Client: The target is a bacterial SprA-related family protein: MKIVLNAIGGNSYTVTSAPLDNKKTENIITDPKIQQEISKLQATDSKVRAHEMAHQAAGGGFAGAPSYTTVKGPDGKEYAVGGEVPIKIVKGKTPDETIKNMRQIKAAALAPADPSPQDLKVAQTADLIASKAEQEKNQQNSNDTQTTHKIDFYA

The starting nanobody, numbered sequentially, is: QVKLEESGGGSVQTGGSLRLTCAASGRTSSIKAMGWFRQAPGKEREFVSGILWKEGITGYADSVKGRFTISRDNAKNTVDLQMNSLKPEDTAIYYCAASSSYSIGKSEEYYEYWGQGTQVTVSS

In silico complex, binder last:
Amino acid sequence: MKIVLNAIGGNSYTVTSAPLDNKKTENIITDPKIQQEISKLQATDSKVRAHEMAHQAAGGGFAGAPSYTTVKGPDGKEYAVGGEVPIKIVKGKTPDETIKNMRQIKAAALAPADPSPQDLKVAQTADLIASKAEQEKNQQNSNDTQTTHKIDFYA
Amino acid sequence: QVKLEESGGGSVQTGGSLRLTCAASGRTSSIKAMGWFRQAPGKEREFVSGILWKEGITGYADSVKGRFTISRDNAKNTVDLQMNSLKPEDTAIYYCAASSSYSIGKSEEYYEYWGQGTQVTVSS
Repeated sequence: MKIVLNAIGGNSYTVTSAPLDNKKTENIITDPKIQQEISKLQATDSKVRAHEMAHQAAGGGFAGAPSYTTVKGPDGKEYAVGGEVPIKIVKGKTPDETIKNMRQIKAAALAPADPSPQDLKVAQTADLIASKAEQEKNQQNSNDTQTTHKIDFYA
Repeated sequence: QVKLEESGGGSVQTGGSLRLTCAASGRTSSIKAMGWFRQAPGKEREFVSGILWKEGITGYADSVKGRFTISRDNAKNTVDLQMNSLKPEDTAIYYCAASSSYSIGKSEEYYEYWGQGTQVTVSS
């Protein structure tokens, strides 16, 4: 409301004739309670994005793009309040490749400081698959005893 | 562990309202997020709404924004879903879910604890 001049114009419902949305947004943003809400959203957004970026950084080709759950704050901006990175569980062509893949998948799943229950499930699955591949490797090595010395000489 | 029990389901006419309550008991100190999912006959279970337990920050599926409100009561260890302007498409079994993760996930795999579900039926 304008200073003295708008008070002279006194209307019974001047609130409904408020200016453009920008002025409402500006008033909301200066309210200390609204600023506290924005600060909470900003802190949560940073934490969620850092969590998902840790998955991506550790995941190599096994981590996909992050997907975020967002909410619009009172300032009109979008804030992440949840997120997930799909982590593919992919066996290799050999037991050795499978073990290597599962180690990276596990590292990607456990990369954040505070892994989710879904992350822990992915890590557990990777461990089980790596264990089975280790068993297959031992059986394969037993069957291929005549080739091991040739490979060693060239490596 | 954590036990979740839903209540408040029932039948209402289109345009009506219902309030669902989920009570958490057991080792509830590990809960960081809670939410509601629903499953209509013959369909996949889908995210409805979630809340970060400590912060009180909420999220909603687009189909329910403006009609549903999630809230929590930390002292009672309850989460409520106030459902207004109900439509026949809202007919489903509604499940309460809880996670030890600091995040509102839309995927049901994000949640490690689940209630038994409560039926909501919206008639034309």

Consultant: All structures and binding effects here are inferred by computation, not observed.

Client: What does S100N do in the binder's CDR3?

Consultant: It ranks lower than the start. S100 only grazes target P117, and with asparagine the binder cannot be placed reliably, so the cause is unclear.

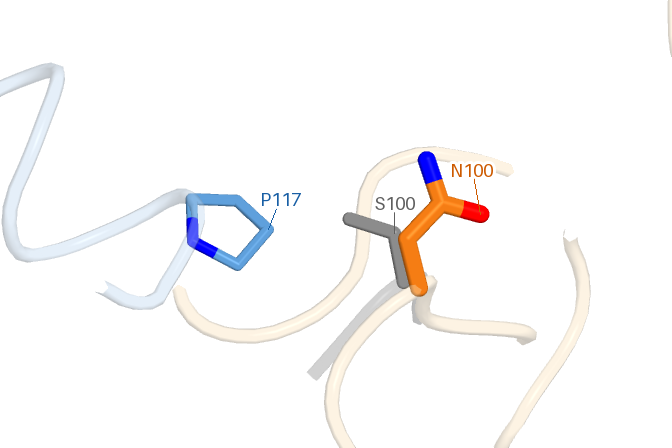
S100N beside target P117, with the old side chain gray, the new one orange and target residues blue. The close-ups each come from a single predicted structure, whose polar contacts are dashed; a bond that most other predictions lack is treated as absent in the text.

Client: What about K54I/E55F in CDR2, together with E112D in CDR3?

Consultant: That step ranks far lower. Binder K54 has no steady contact, E55 brushes target K40 and T44, and E112 rests against target P117. The variant has no dependable binding model, and no single substitution can be blamed.

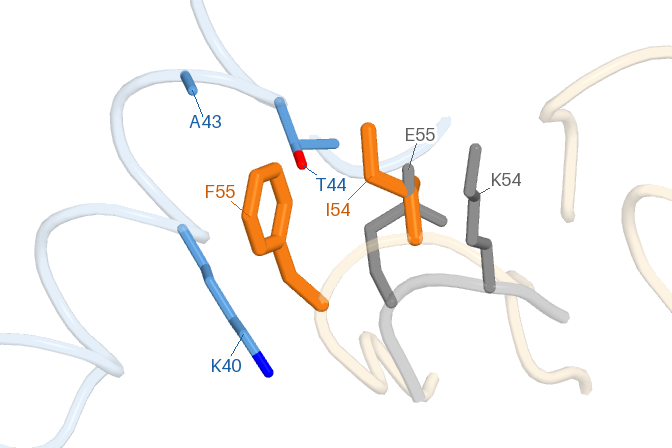
K54I/E55F laid onto the earlier design's pose, near target K40, A43 and T44.

Client: And S99L in CDR3?

Consultant: It is far inferior by the score. S99 has no steady target contact, yet leucine leaves the pose uncertain. The contacts don't explain this, though a bulkier residue might disturb the loop's shape.

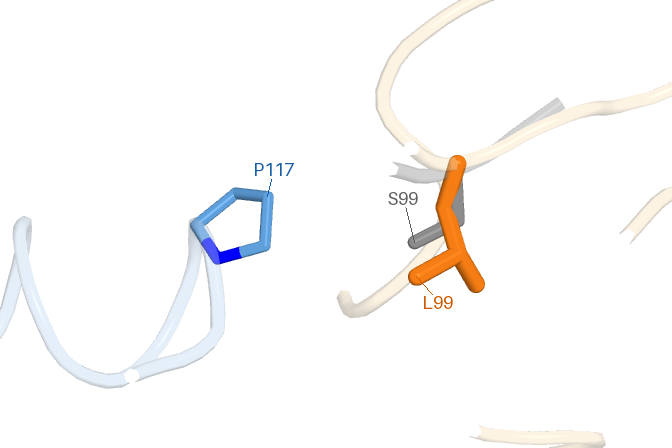
S99L with target P117.

Client: How does L52K in CDR2 fare?

Consultant: It ranks far lower. L52 lightly touches target T44 and V81, and with lysine no convincing pose emerges. A charge probably suits this largely nonpolar patch poorly.

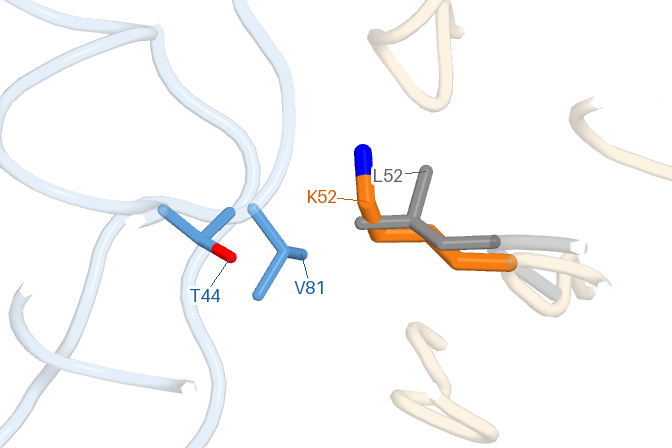
L52K near target T44 and V81.

Client: And I57A, in the same loop?

Consultant: By the score, it is inferior. I57 lies against target helix residues K40, L41 and T44 and strand residue V81. Alanine is presumably too short to span them, and the binder's placement becomes uncertain.

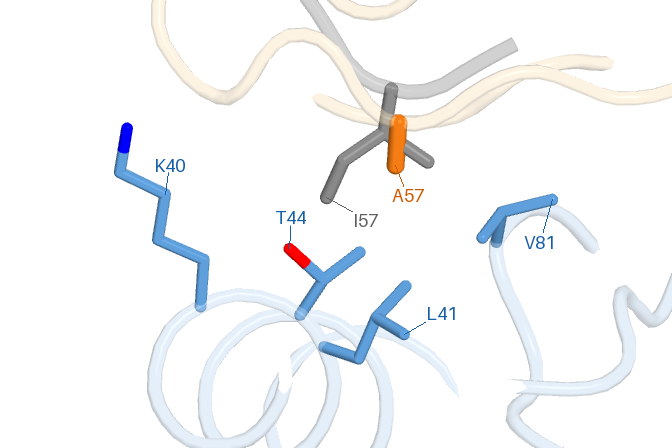
I57A among target K40, L41, T44 and V81.

Client: What happens with S101A in CDR3?

Consultant: It ranks higher and becomes the best design so far. Serine only skims target S116 and P117, whereas alanine settles against S116, and neighbouring binder Y102 gains contact with target T44. Dropping the hydroxyl may let the loop sit closer.

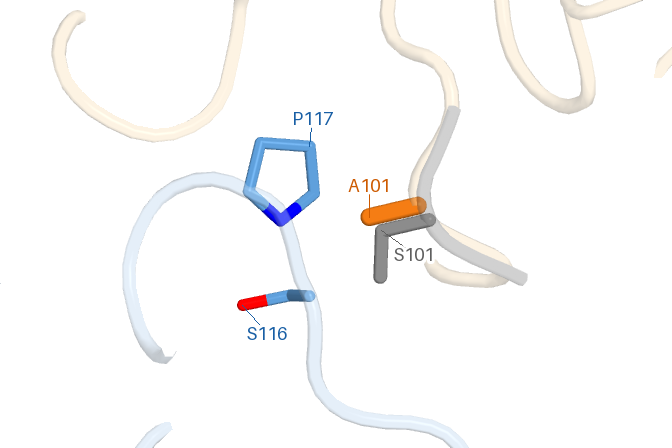
S101A beside target S116 and P117.

Client: Building on that, what about I104Y/E109D/E112D, all in CDR3?

Consultant: The combination ranks far lower. Binder I104 makes backbone hydrogen bonds to target strand residues T69 and V81 and rests on V81, while E109 grazes target Q118 and E112 meets target P117. The variant has no reliable pose. Tyrosine may crowd the strands, but this step doesn't isolate it.

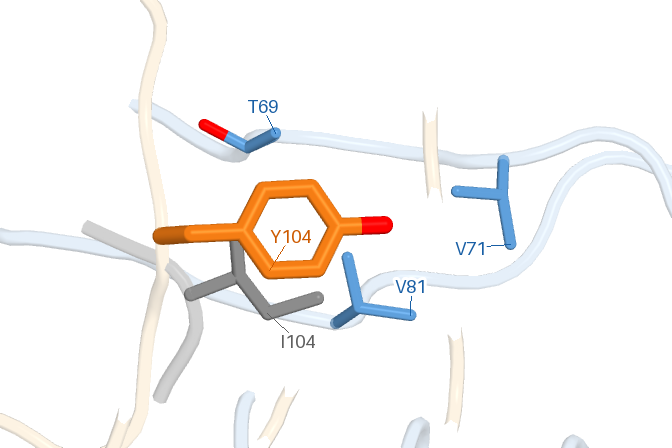
I104Y near target T69, V71 and V81.

Client: And S107N in CDR3?

Consultant: It ranks about level, so it is not carried forward. Serine and asparagine both hydrogen-bond to target E84, suggesting that either small polar donor serves.

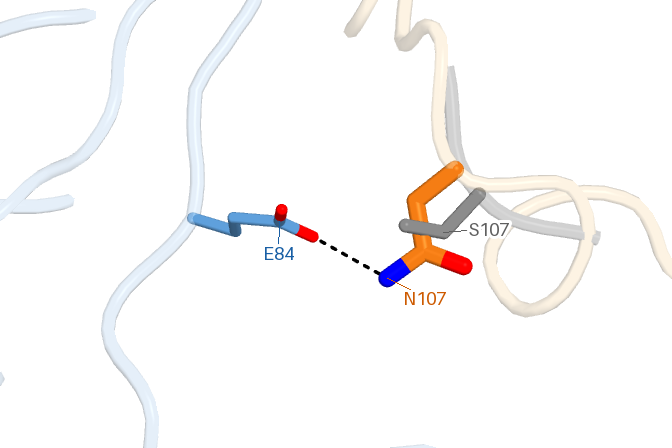
S107N beside target E84.

Client: What comes of L52M/S103N/E109D?

Consultant: The trio is inferior by the score. Binder M52 meets target T44 and V81 more fully than leucine. N103 keeps serine's hydrogen bond to the target's G83 backbone and adds contact with G82, while D109 still just grazes target Q118. Binder Y110 gains a hydrogen bond to target E84 as S107 loses its own. Extra contact need not mean a better design.

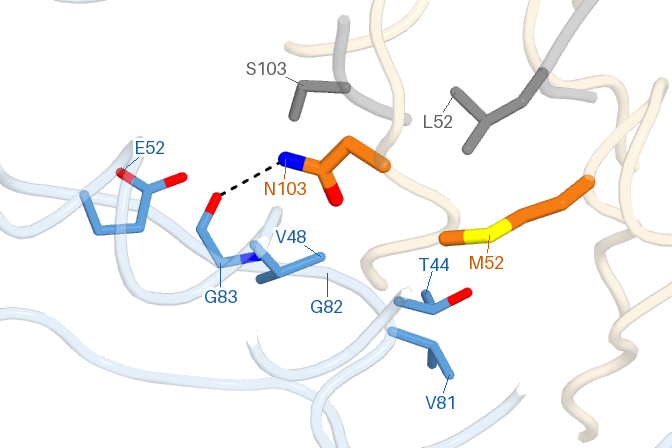
L52M/S103N with target T44, V48, E52, V81, G82 and G83.

Client: And L52I alone?

Consultant: It ranks lower. Isoleucine touches target T44 and V81 as lightly as leucine does, but binder Y102 loses its contact with T44, and S107 its bond to target E84. Branching nearer the backbone may nudge the neighbouring CDR3.

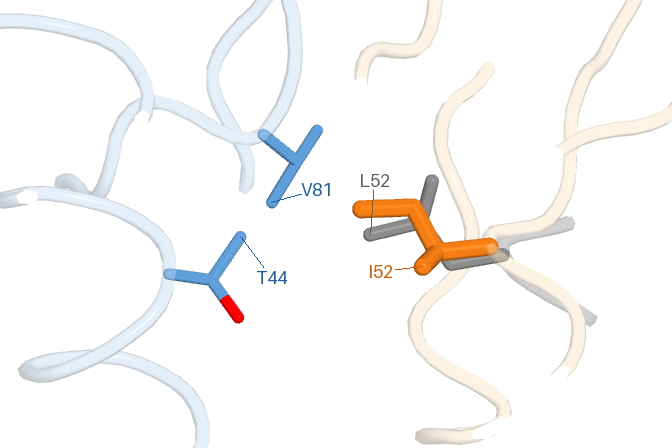
L52I near target T44 and V81.

Client: How does S100N/S107N/Y110K do in CDR3?

Consultant: It is superior by the score, and all three join S101A in the best design so far. Binder N100 now rests on target P117, and N107 leans against target E84 while keeping the hydrogen bond. Y110 only brushes target G83 in the preceding design, whereas K110 bonds to that backbone and lies against E84, whose negative charge may suit lysine.

The pose shifts: binder Y102 reaches target V48, while I57 leaves target V81 and K106 leaves target T69. Neither asparagine helps alone in earlier steps, but Y110K is not isolated, so the credit belongs to the combination.

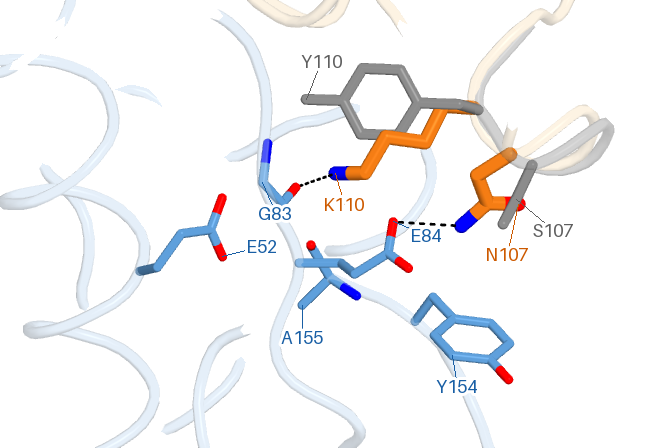
S107N/Y110K with target E52, G83, E84, Y154 and A155.

Client: What does I104F do to this design?

Consultant: It ranks far lower. I104 lies against target V81 and pairs with it backbone to backbone, whereas phenylalanine yields no trustworthy placement. The ring may fit poorly against the strand.

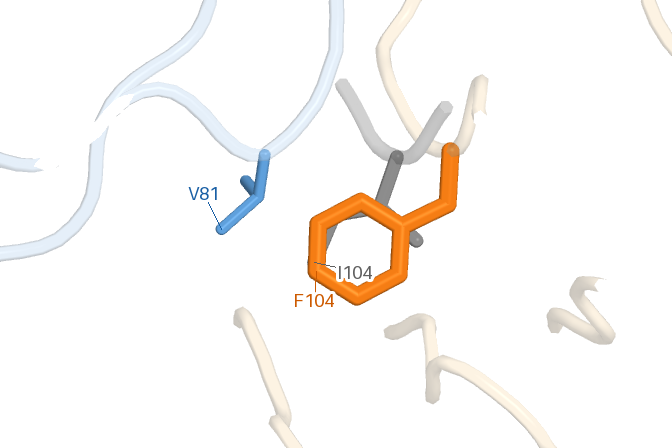
I104F beside target V81.

Client: And G59R in CDR2?

Consultant: The score makes it far inferior. Glycine scarcely meets target V71, while arginine presses against T69 and V71. The pose shifts and binder E55 gains a salt bridge to target K47, but Y102 loses its hydrogen bond and packing with target T44, and S103 its bond to target G83. The long side chain seems to displace more valuable contacts.

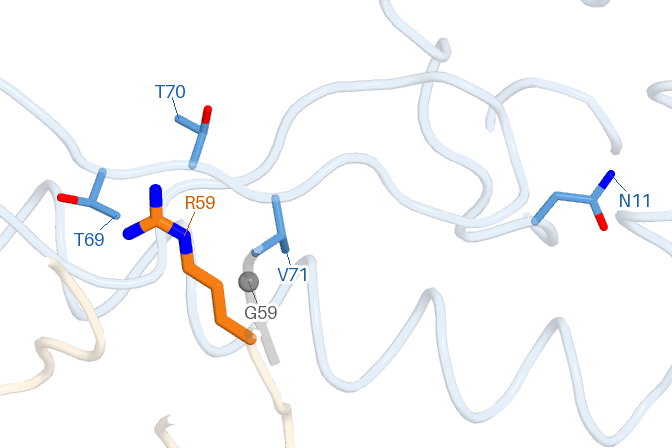
G59R with target N11, T69, T70 and V71.

Client: What about I104V?

Consultant: Valine ranks lower. It keeps both the backbone bond and the packing with target V81, and binder K32 in CDR1 even gains a salt bridge to target D114. The contacts don't account for the drop, though valine may fill the space less well.

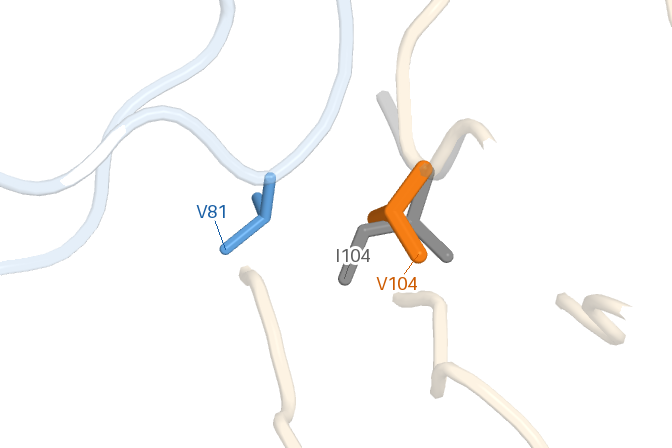
I104V beside target V81.

Client: And Y102G/E109S/K110D in CDR3?

Consultant: Together they rank far lower. Binder Y102 hydrogen-bonds to target T44 and covers T44, K47 and V48, whereas glycine offers only a backbone bond to K47. S109 bonds to and rests on target Q118, which glutamate merely grazes. D110 gives up lysine's contacts with target G83 and E84, only brushing P117 and Q118.

In the shifted pose, binder I57 and K106 regain target V81 and T69, but N100 loses target P117 and S103 its bond to G83. Removing the ring and reversing the charge at 110 are both plausible causes.

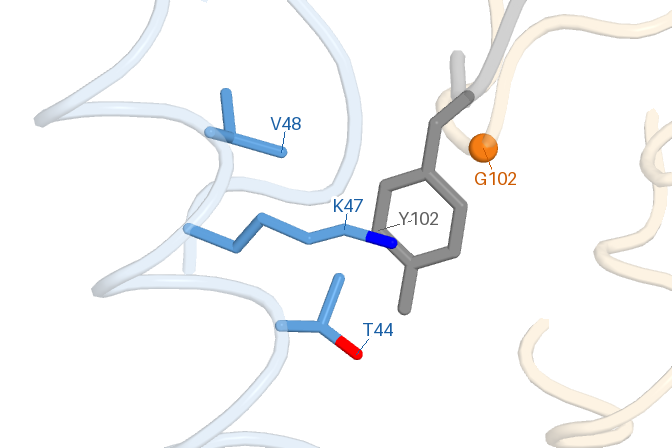
Y102G near target T44, K47 and V48.

Client: What is the effect of G105N in CDR3?

Consultant: It ranks higher and is kept in the best design so far. Glycine only skims target T69, while asparagine hydrogen-bonds to the target's G83 backbone. Binder K110 loses its own bond there, and I57 regains target V81. The amide seems well placed to meet the exposed strand backbone.

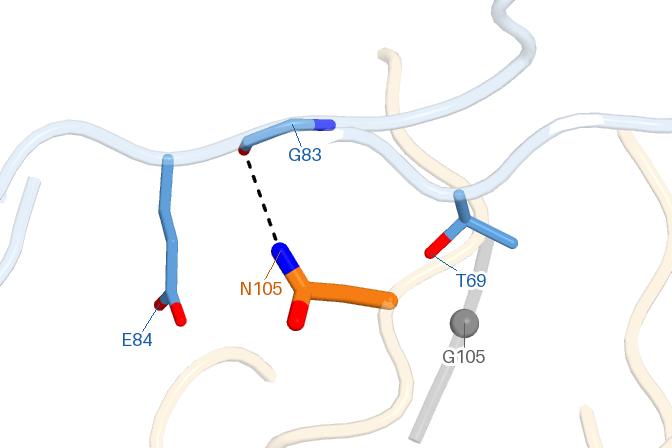
G105N with target T69, G83 and E84.

Client: And N105E at that position?

Consultant: Glutamate is inferior by the score. It also bonds to the target's G83 backbone, so the contacts don't explain the difference. Its negative charge may be unwelcome near target E84.

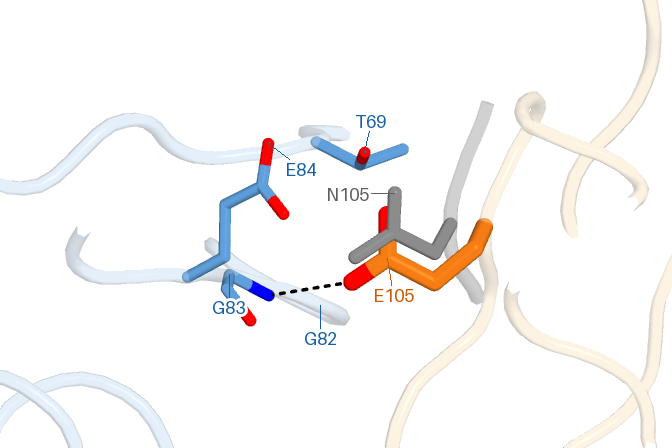
N105E with target T69, G82, G83 and E84.

Client: How does I104F fare with N105 in place?

Consultant: It ranks far lower here too. Phenylalanine keeps the backbone pairing and packing with target V81, but lies against T69 instead of hydrogen-bonding to it. Binder I57 loses V81, and Y102 loses both its bond and its packing with target T44. The ring appears to unsettle the surrounding interface.

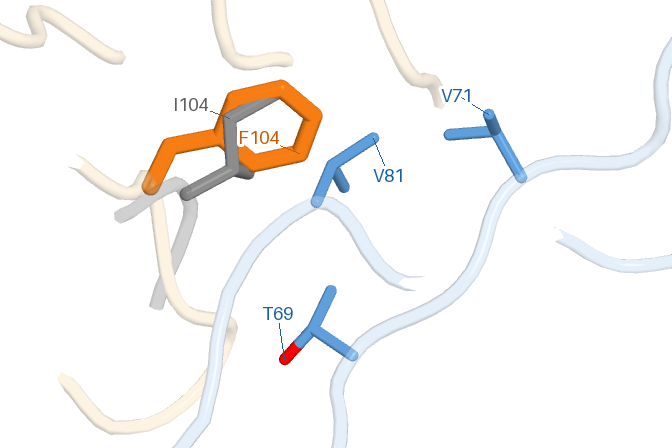
I104F with target T69, V71 and V81.

Client: Which design is best overall?

Consultant: The one carrying S100N/S101A/G105N/S107N/Y110K. It ranks far higher than the start, though its predicted interface is only moderately confident. Its sequence is: QVKLEESGGGSVQTGGSLRLTCAASGRTSSIKAMGWFRQAPGKEREFVSGILWKEGITGYADSVKGRFTISRDNAKNTVDLQMNSLKPEDTAIYYCAASNAYSINKNEEKYEYWGQGTQVTVSS

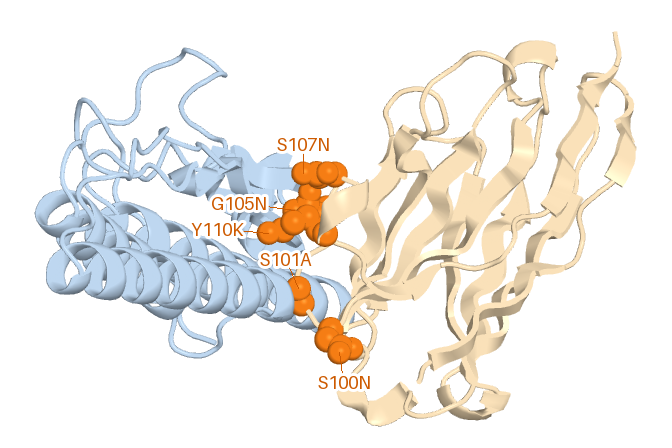
The whole final complex, with the target pale blue, the binder pale orange and side chains that differ from the start as orange spheres.

Client: So what does this target want from a binder?

Consultant: The predictions favor nonpolar cover for the target's helix, with binder I57 against K40, L41 and T44, and Y102 against T44, K47 and V48, its hydroxyl bonding to T44. Along the target's strands, they favor isoleucine at binder position 104, resting on V81 and making backbone bonds to T69 and V81.

Around target G83 and E84, they favor neutral polar side chains at binder 103, 105 and 107, with lysine at 110 meeting E84 and, in the final model, bonding to Q118. At the edge, binder N100 and E112 rest on target P117, and binder K32 pairs with target D114. Alanine is preferred to serine at binder 101, and leucine fares best at 52.

They disfavor an aromatic ring or the smaller valine at binder 104, trimming 57 to alanine, leucine at 99, arginine at 59, lysine at 52 and glutamate at 105. Preserving the fit against both helix and strands appears to matter more than adding contacts.